A leucine lay on a strand of the target, a bacterial plasmid stabilization protein, beside a hydrophobic helical surface rimmed with charges. The starting nanobody was modelled directly over it.

Target sequence: MTQKYEMRSLVLTPKFKRAFRKFVKRNAVLQKRIEDTLQQMEADVFAPNLGTHKLSGKLDGLQSCSCGYDCRIVFSIEQDTESDDEVIVLLDIGTHDEVY

Starting nanobody: EVQLVESGGGLVQPGGSLRLSCAASRFDLFFYVVYWVRQAPGKGLEWVSEISPLTNTTKYPDSVKGRFTISRDNAKNTLYLQMNSLRPEDTAVYYCAASEGSGRRGFSGKFDYRGQGTLVTVSS

Backbone model:
């Protein structure tokens, strides 16, 4: 059953890696929730429960989805330069105030 | 210097099991696409498993699906490959490899890092 559409691989930026470590610290519950959210993004980034939407203003061209209460992931969907596949480029993570 | 070091290879009979390990130094496997690939004598590299950064989403080609399991221990910064129901055609040098950013599977042979390999021989 699964994947009527192709899964999209994740590409992590240096900013995202730093923000992830800072945001998660030693909170295992939060880390698990974010990991589960990322897994859902791999399967279908536009699934309704993710609340994915386009951003505007200084973040125009980017998208955001929810990883739970006051948890946001900022990303873009880009064409992989070495294949026909789309990838999810992870740009930032944090609270609403931290990412917007 | 970044290093990936494989271990656990050896001689095993058909139907047997073997567990490979890959220890990483100077970078955090958690943030990379990490692979096991293998090269049988006279053949090119064949992708045999992949684990996604952060999510632990795993992928396998049909040739090993159901028999091989990739896993990652973040506390030890170590990747594992559990190989069950081994067959003579699984004989190969097994490498762990890592790629930053692209998310491509490693069957093309393009990786940011690759270890030295560990030999697995499946023979009676």
């Amino acid at each position: 059953m699964t994947q009527k559409y192709e899964m999209r691989s994740l590409v992590l930026t240096p900013k995202f890696k730093r923000a992830f470590r800072k945001f998660v610290k030693r909170n295992a519950v939060l880390q698990k929730r974010i990991e589960d959210t990322l897994q859902q993004m791999e399967a279908d980034v536009f699934a309704p429960n993710l609340g994915t939407h386009k951003l505007s203003g200084k973040l125009d061209g980017l998208q955001s989805c929810s990883c739970g209460y006051d948890c946001r992931i900022v990303f873009s969907i880009e064409q992989d330069t070495e294949s026909d596949d789309e990838v999810i480029v992870l740009l930032d993570i944090g609270t609403h105030d931290e990412v917007y | 210097e970044v290093q990936l070091v494989e271990s656990g290879g050896g001689l095993v009979q058909p139907g047997g099991s073997l567990r490979l390990s890959c220890a990483a130094s100077r970078f955090d496997l958690f943030f990379y696409v990490v692979y096991w690939v293998r090269q049988a004598p006279g053949k090119g590299l064949e992708w045999v498993s992949e684990i996604s950064p952060l999510t632990n989403t795993t992928k396998y080609p049909d040739s090993v699906k159901g028999r091989f399991t990739i896993s990652r221990d973040n506390a030890k910064n170590t990747l594992y490959l559990q190989m069950n129901s081994l067959r003579p055609e699984d004989t190969a040098v097994y490498y762990c490899a890592a790629s930053e950013g692209s998310g491509r599977r490693g069957f093309s042979g393009k990786f940011d890092y690759r270890g030295q390999g560990t030999l697995v021989t499946v023979s009676s």

Every structure and outcome here was computed, with nothing measured in a laboratory. Numbering runs sequentially along each chain and follows no antibody scheme.

That leucine was target L12, flanked by F16, F20 and L38, and the binder covered this patch with F30 and F31 of CDR1 and P53 and L54 of CDR2. At the rim, binder D28 and E100 formed salt bridges with target R21 and K17, respectively, while binder S52, T55 and T57 hydrogen-bonded to target E42. Every replacement was made in the binder and judged against the working design, the best sequence up to that point.

Trial 1 was F31L, replacing a ring that lay against target L12, K17, F20 and R21. Predicted binding improved, and the replacement was kept. Leucine packed only against target K17 in this model, and binder F30 lost its packing on target E35. A smaller, still hydrophobic side chain may have fitted more easily, but the contacts alone did not explain the gain.

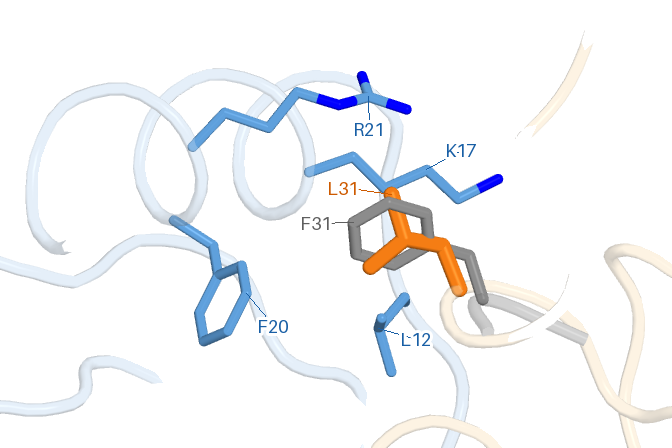
F31L, with the old side chain in gray, the new one in orange, and target L12, K17, F20 and R21 in blue. These views use one predicted model apiece and draw its polar contacts as dashes; the text goes by what most predictions agree on, which may be fewer bonds.

Trial 2, P53L, changed the CDR2 proline resting on target L12. The variant was far inferior by the score and was dropped. It could not be placed reliably on the target. Proline restricts the backbone, so it may have held the loop in shape while occupying little room.

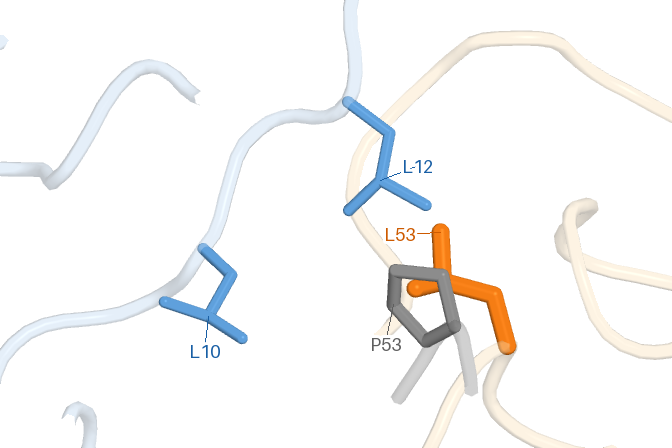
P53L beside target L10 and L12.

Trial 3 combined F30Y+P53L+L54V+G101K. Binder F30 had grazed target F20 and Q31, and G101 in CDR3 had grazed target V11. Binder P53 had rested on target L12, and L54 on target L12, F20 and L38. The combination underperformed heavily in silico and gave no dependable pose. P53L might have been enough to cause this, leaving the other replacements unjudged.

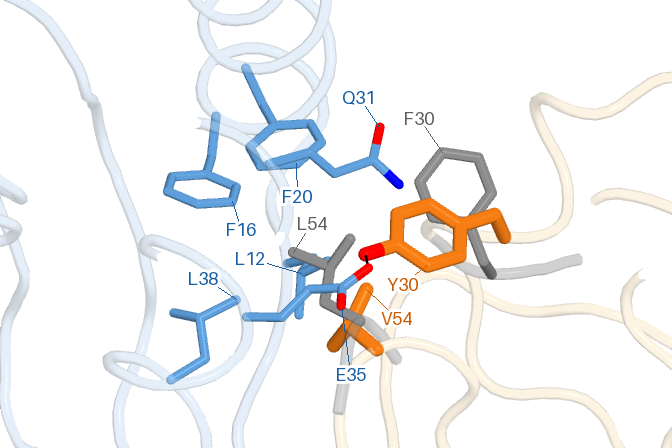
L54V and F30Y among target L12, F16, F20, Q31, E35 and L38.

Trial 4 made L54Y, at the leucine seated against target L12, F20 and L38. Predicted binding was greatly reduced. Tyrosine made hydrogen bonds to target E42 and the backbone of target L10, but the binder shifted: S52 lost its bond to target E42, P53 left target L12, and T55 left target L38. The ring was probably too large for the leucine's seat, and its new bonds did not make up for the disruption.

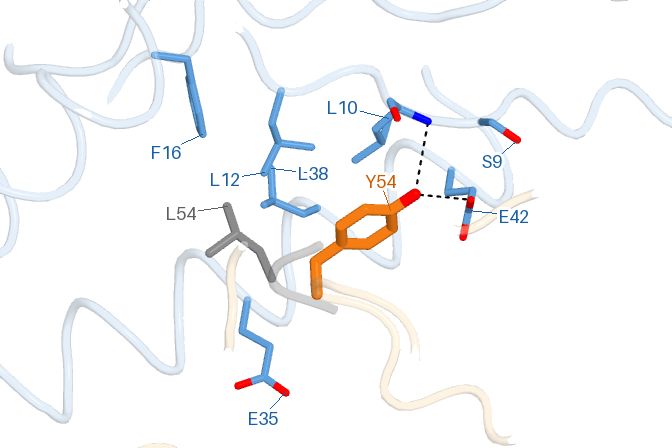
L54Y with nearby target residues, including L10, L12, L38 and E42.

Trial 5, N56R, changed a CDR2 asparagine that had no lasting contact with the target. It outperformed the working design in silico and was carried forward with F31L. Arginine formed a salt bridge with target D36 and lay against target Q39. Reaching that acid apparently outweighed any repulsion from the target's nearby K32.

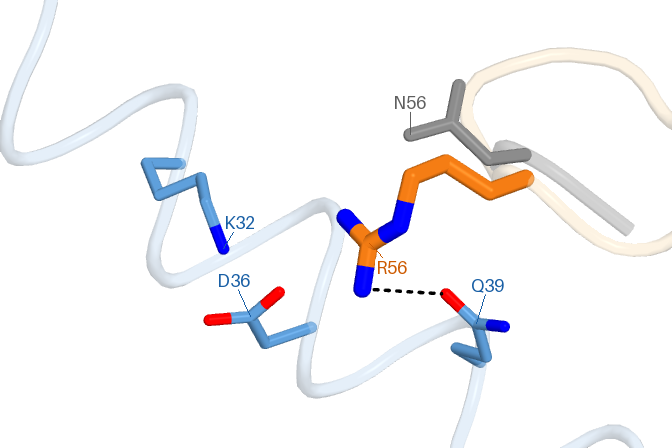
N56R near target K32, D36 and Q39.

Trial 6 was L54Q, again at the leucine touching target L12, F20 and L38. This proved far inferior by the score, and no convincing complex emerged. Burying a polar amide among hydrophobic side chains was the likely cost.

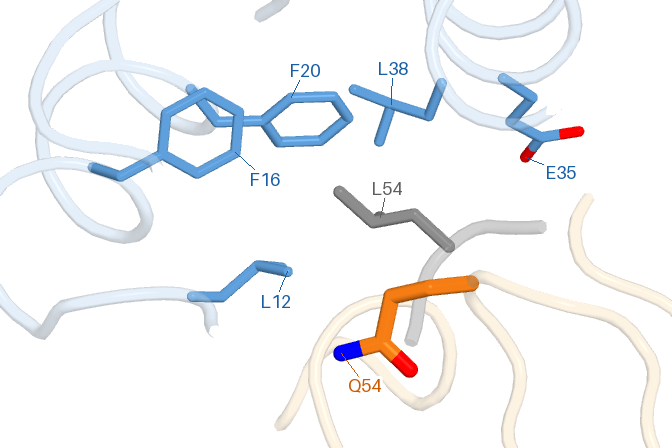
L54Q among target L12, F16, F20, E35 and L38.

Trial 7, L31E, replaced a leucine that by now contacted target L12, K17 and F20. Predicted binding was sharply reduced. Glutamate stayed against target K17 and gained a salt bridge with target R21, but no longer packed on target L12 or F20. The ion pair seemed a poor trade for covering the hydrophobic patch.

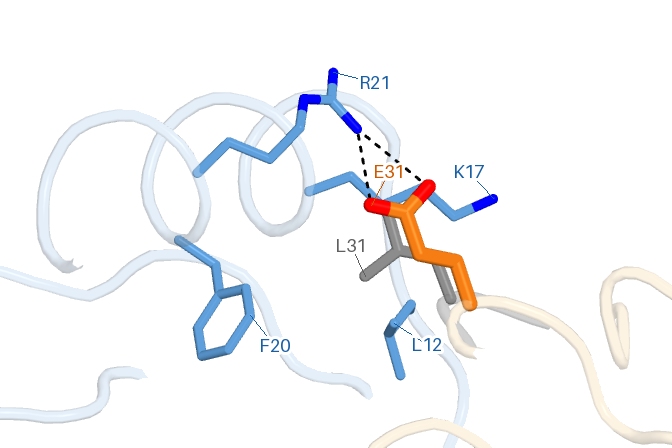
L31E beside target L12, K17, F20 and R21.

Trial 8 combined P53Y+R56L+T57H+G103H. Binder P53 had touched target L12, R56 had engaged target D36 and Q39, T57 had bonded to target E42, and G103 had brushed target D80 and E82. The variant underperformed by a wide margin in silico. In a shifted pose, binder Y53 spread across target L10, V11 and L12, H103 bonded to the target's L10 backbone, and H57 kept a bond to target E42. However, the salt bridge to target D36 vanished, binder L54 left target F20, and binder S52 let go of target E42. No single replacement could be blamed.

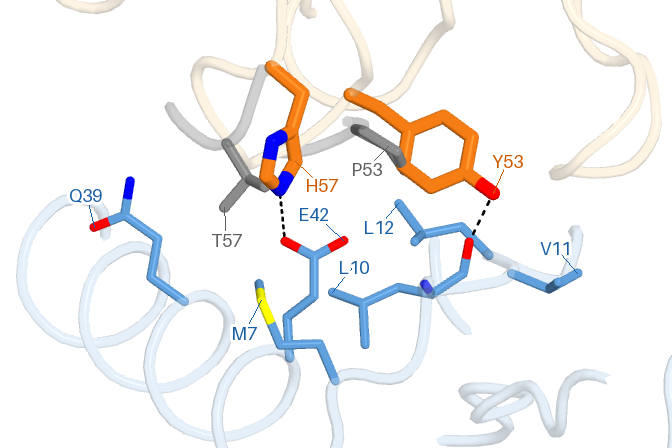
T57H and P53Y with target M7, L10, V11, L12, Q39 and E42.

Trial 9 made S52K+T55Y+E100Q+G106Y. Binder S52 and T55 had bonded to target E42, with T55 also against target L38 and Q39. Binder E100 had paired with target K17, while G106 had no regular partner. Predicted binding was greatly reduced, and the pose was uncertain. Crowding around target E42 and losing the charge opposite target K17 were both plausible causes.

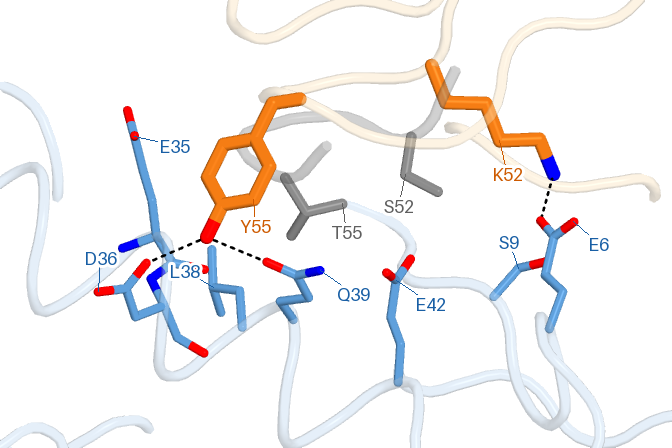
T55Y and S52K with surrounding target residues, including L38, Q39 and E42.

Trial 10 repeated L54Y, now with binder R56 present and the leucine still against target L12, F20 and L38. It was again far inferior by the score, this time without a reliable pose. The added salt bridge evidently could not compensate for the ring.

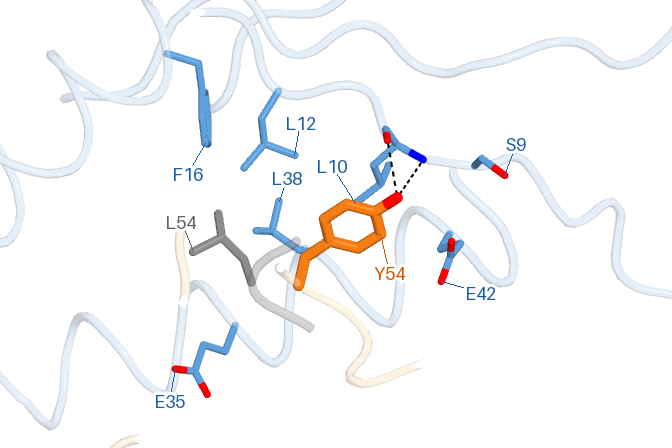
L54Y near target residues including L10, L12, F16, L38 and E42.

Trial 11, G101R, changed a CDR3 glycine that had no consistent contact in the working design. Predicted binding improved, and G101R joined F31L and N56R. Arginine lay along target V11 and formed a salt bridge with target D80, probably making use of both its hydrocarbon stem and its charged tip.

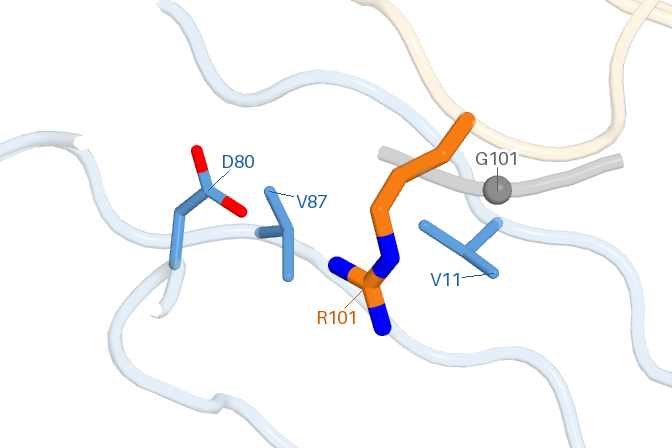
G101R beside target V11, D80 and V87.

Trial 12 was R101W, exchanging the arginine that met target V11 and D80. The variant underperformed in silico, so arginine stayed. Tryptophan still covered target V11 but could form no salt bridge. Binder E100 also parted from target K17, and binder L31 from target L12. Bulk alone did not appear to substitute for the charge.

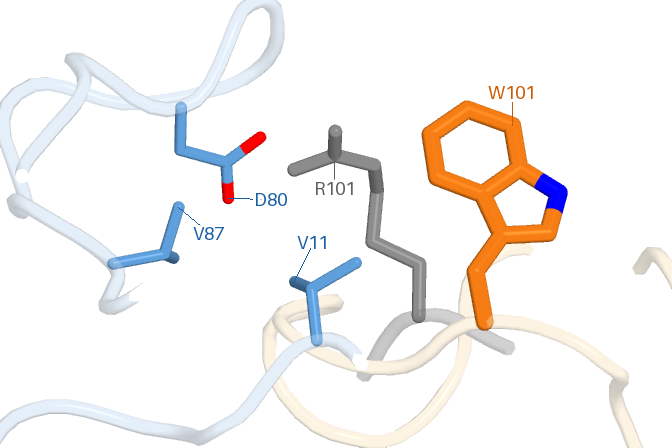
R101W beside target V11, D80 and V87.

Trial 13, G103T, altered a glycine with no persistent target contact. Predicted binding was essentially unchanged, and the replacement was not kept. Threonine found no steady partner either, although binder R101 switched its salt bridge from target D80 to E78.

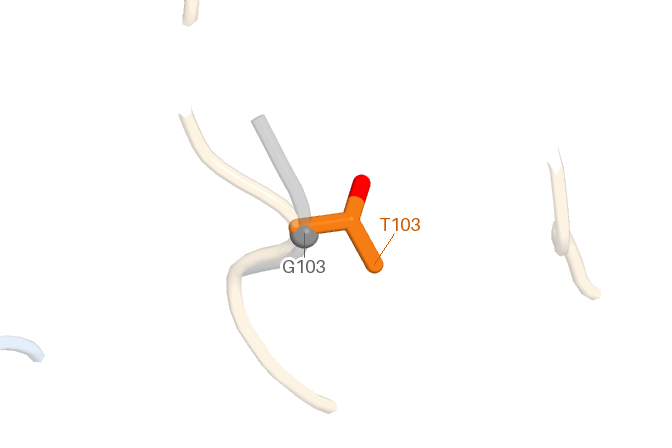
G103T, with no target residue close enough to be drawn.

Trial 14 combined F30D+L31F+K59N+E100Y. Binder F30 had rested on target F20, and L31 on target L12, K17 and F20. Binder K59 had bonded to target S9, and E100 had paired with target K17. The result was far inferior by the score and could not be positioned with confidence. Undoing F31L, putting an acid by the hydrophobic patch and removing polar contacts might each have contributed.

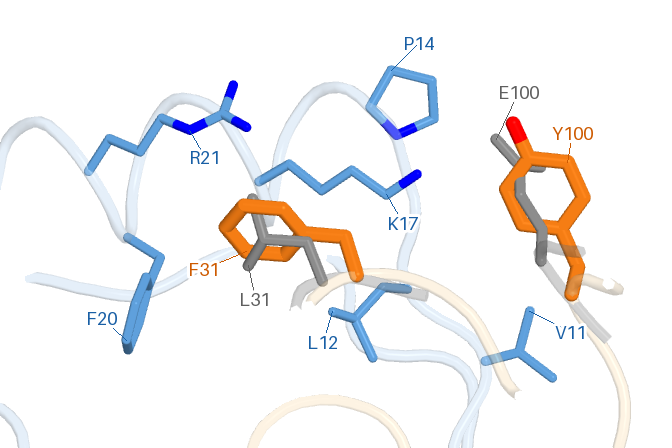
L31F and E100Y with target V11, L12, P14, K17, F20 and R21.

Trial 15 made L54E, at the leucine nestled against target L12, F20 and L38. It underperformed severely in silico and yielded no trustworthy pose. A carboxylate is costly to bury, and the target's nearby E35 may also have repelled it.

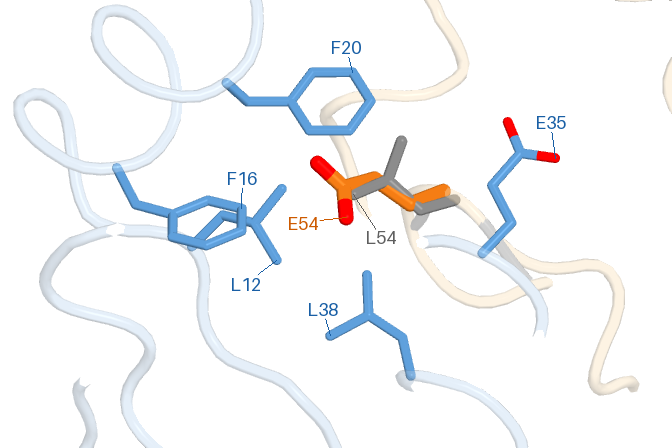
L54E laid onto the earlier design's pose, with target L12, F16, F20, E35 and L38.

Trial 16 combined F30L+V34A+S102P+G103T. Binder F30 had rested on target F20 and S102 had skimmed target S9, while binder V34 and G103 had no stable contacts. The variant was superior by the score, and all four replacements were kept. Binder P102 packed against target S9, L30 only brushed target Q31 and E35, and binder A34 and T103 found no steady partners. Elsewhere, binder Y32 gained packing and a hydrogen bond with target K17, and binder R101 paired with target E78. Proline may have steadied CDR3, but only G103T had been tried alone, to little effect, so the gain belonged to the set.

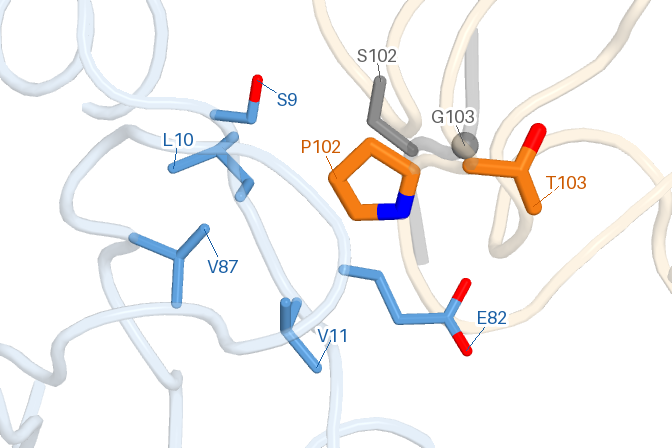
S102P and G103T near target S9, L10, V11, E82 and V87.

The best design overall carried F30L+F31L+V34A+N56R+G101R+S102P+G103T. It far outperformed the starting nanobody in silico, and its interface was predicted with confidence.

Final sequence: EVQLVESGGGLVQPGGSLRLSCAASRFDLLLYVAYWVRQAPGKGLEWVSEISPLTRTTKYPDSVKGRFTISRDNAKNTLYLQMNSLRPEDTAVYYCAASERPTRRGFSGKFDYRGQGTLVTVSS

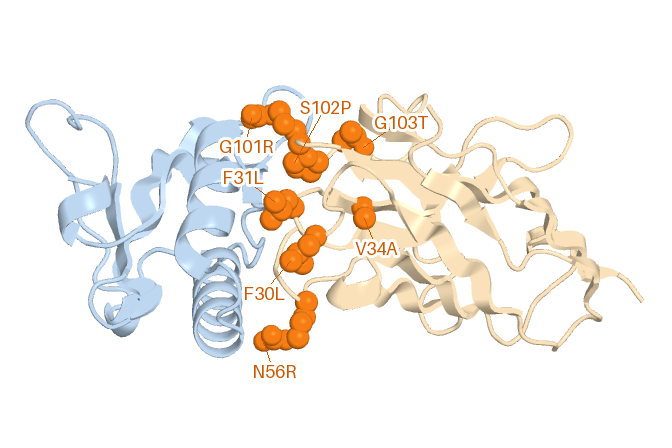
The whole final complex, with the target in pale blue, the binder in pale orange and the side chains that differ from the start as orange spheres.

Against this target, the predictions favored compact hydrophobic side chains over target L12, F20 and L38, supplied by binder L31, P53 and L54. They also favored keeping the small hydroxyl residues at binder 52, 55 and 57 around target E42, though these were never changed singly. At the rim they favored complementary charges: acids at binder 28 and 100 facing target R21 and K17, and arginines at binder 56 and 101 reaching target D36 and E78 or D80. The changes to avoid were a bulky, polar or charged residue at binder 54, a larger side chain in place of binder P53, an acid at binder 31, and an aromatic ring in place of binder R101. New polar contacts tended to improve predicted binding when they extended the interface from idle positions, and to reduce it when they came at the expense of the hydrophobic center.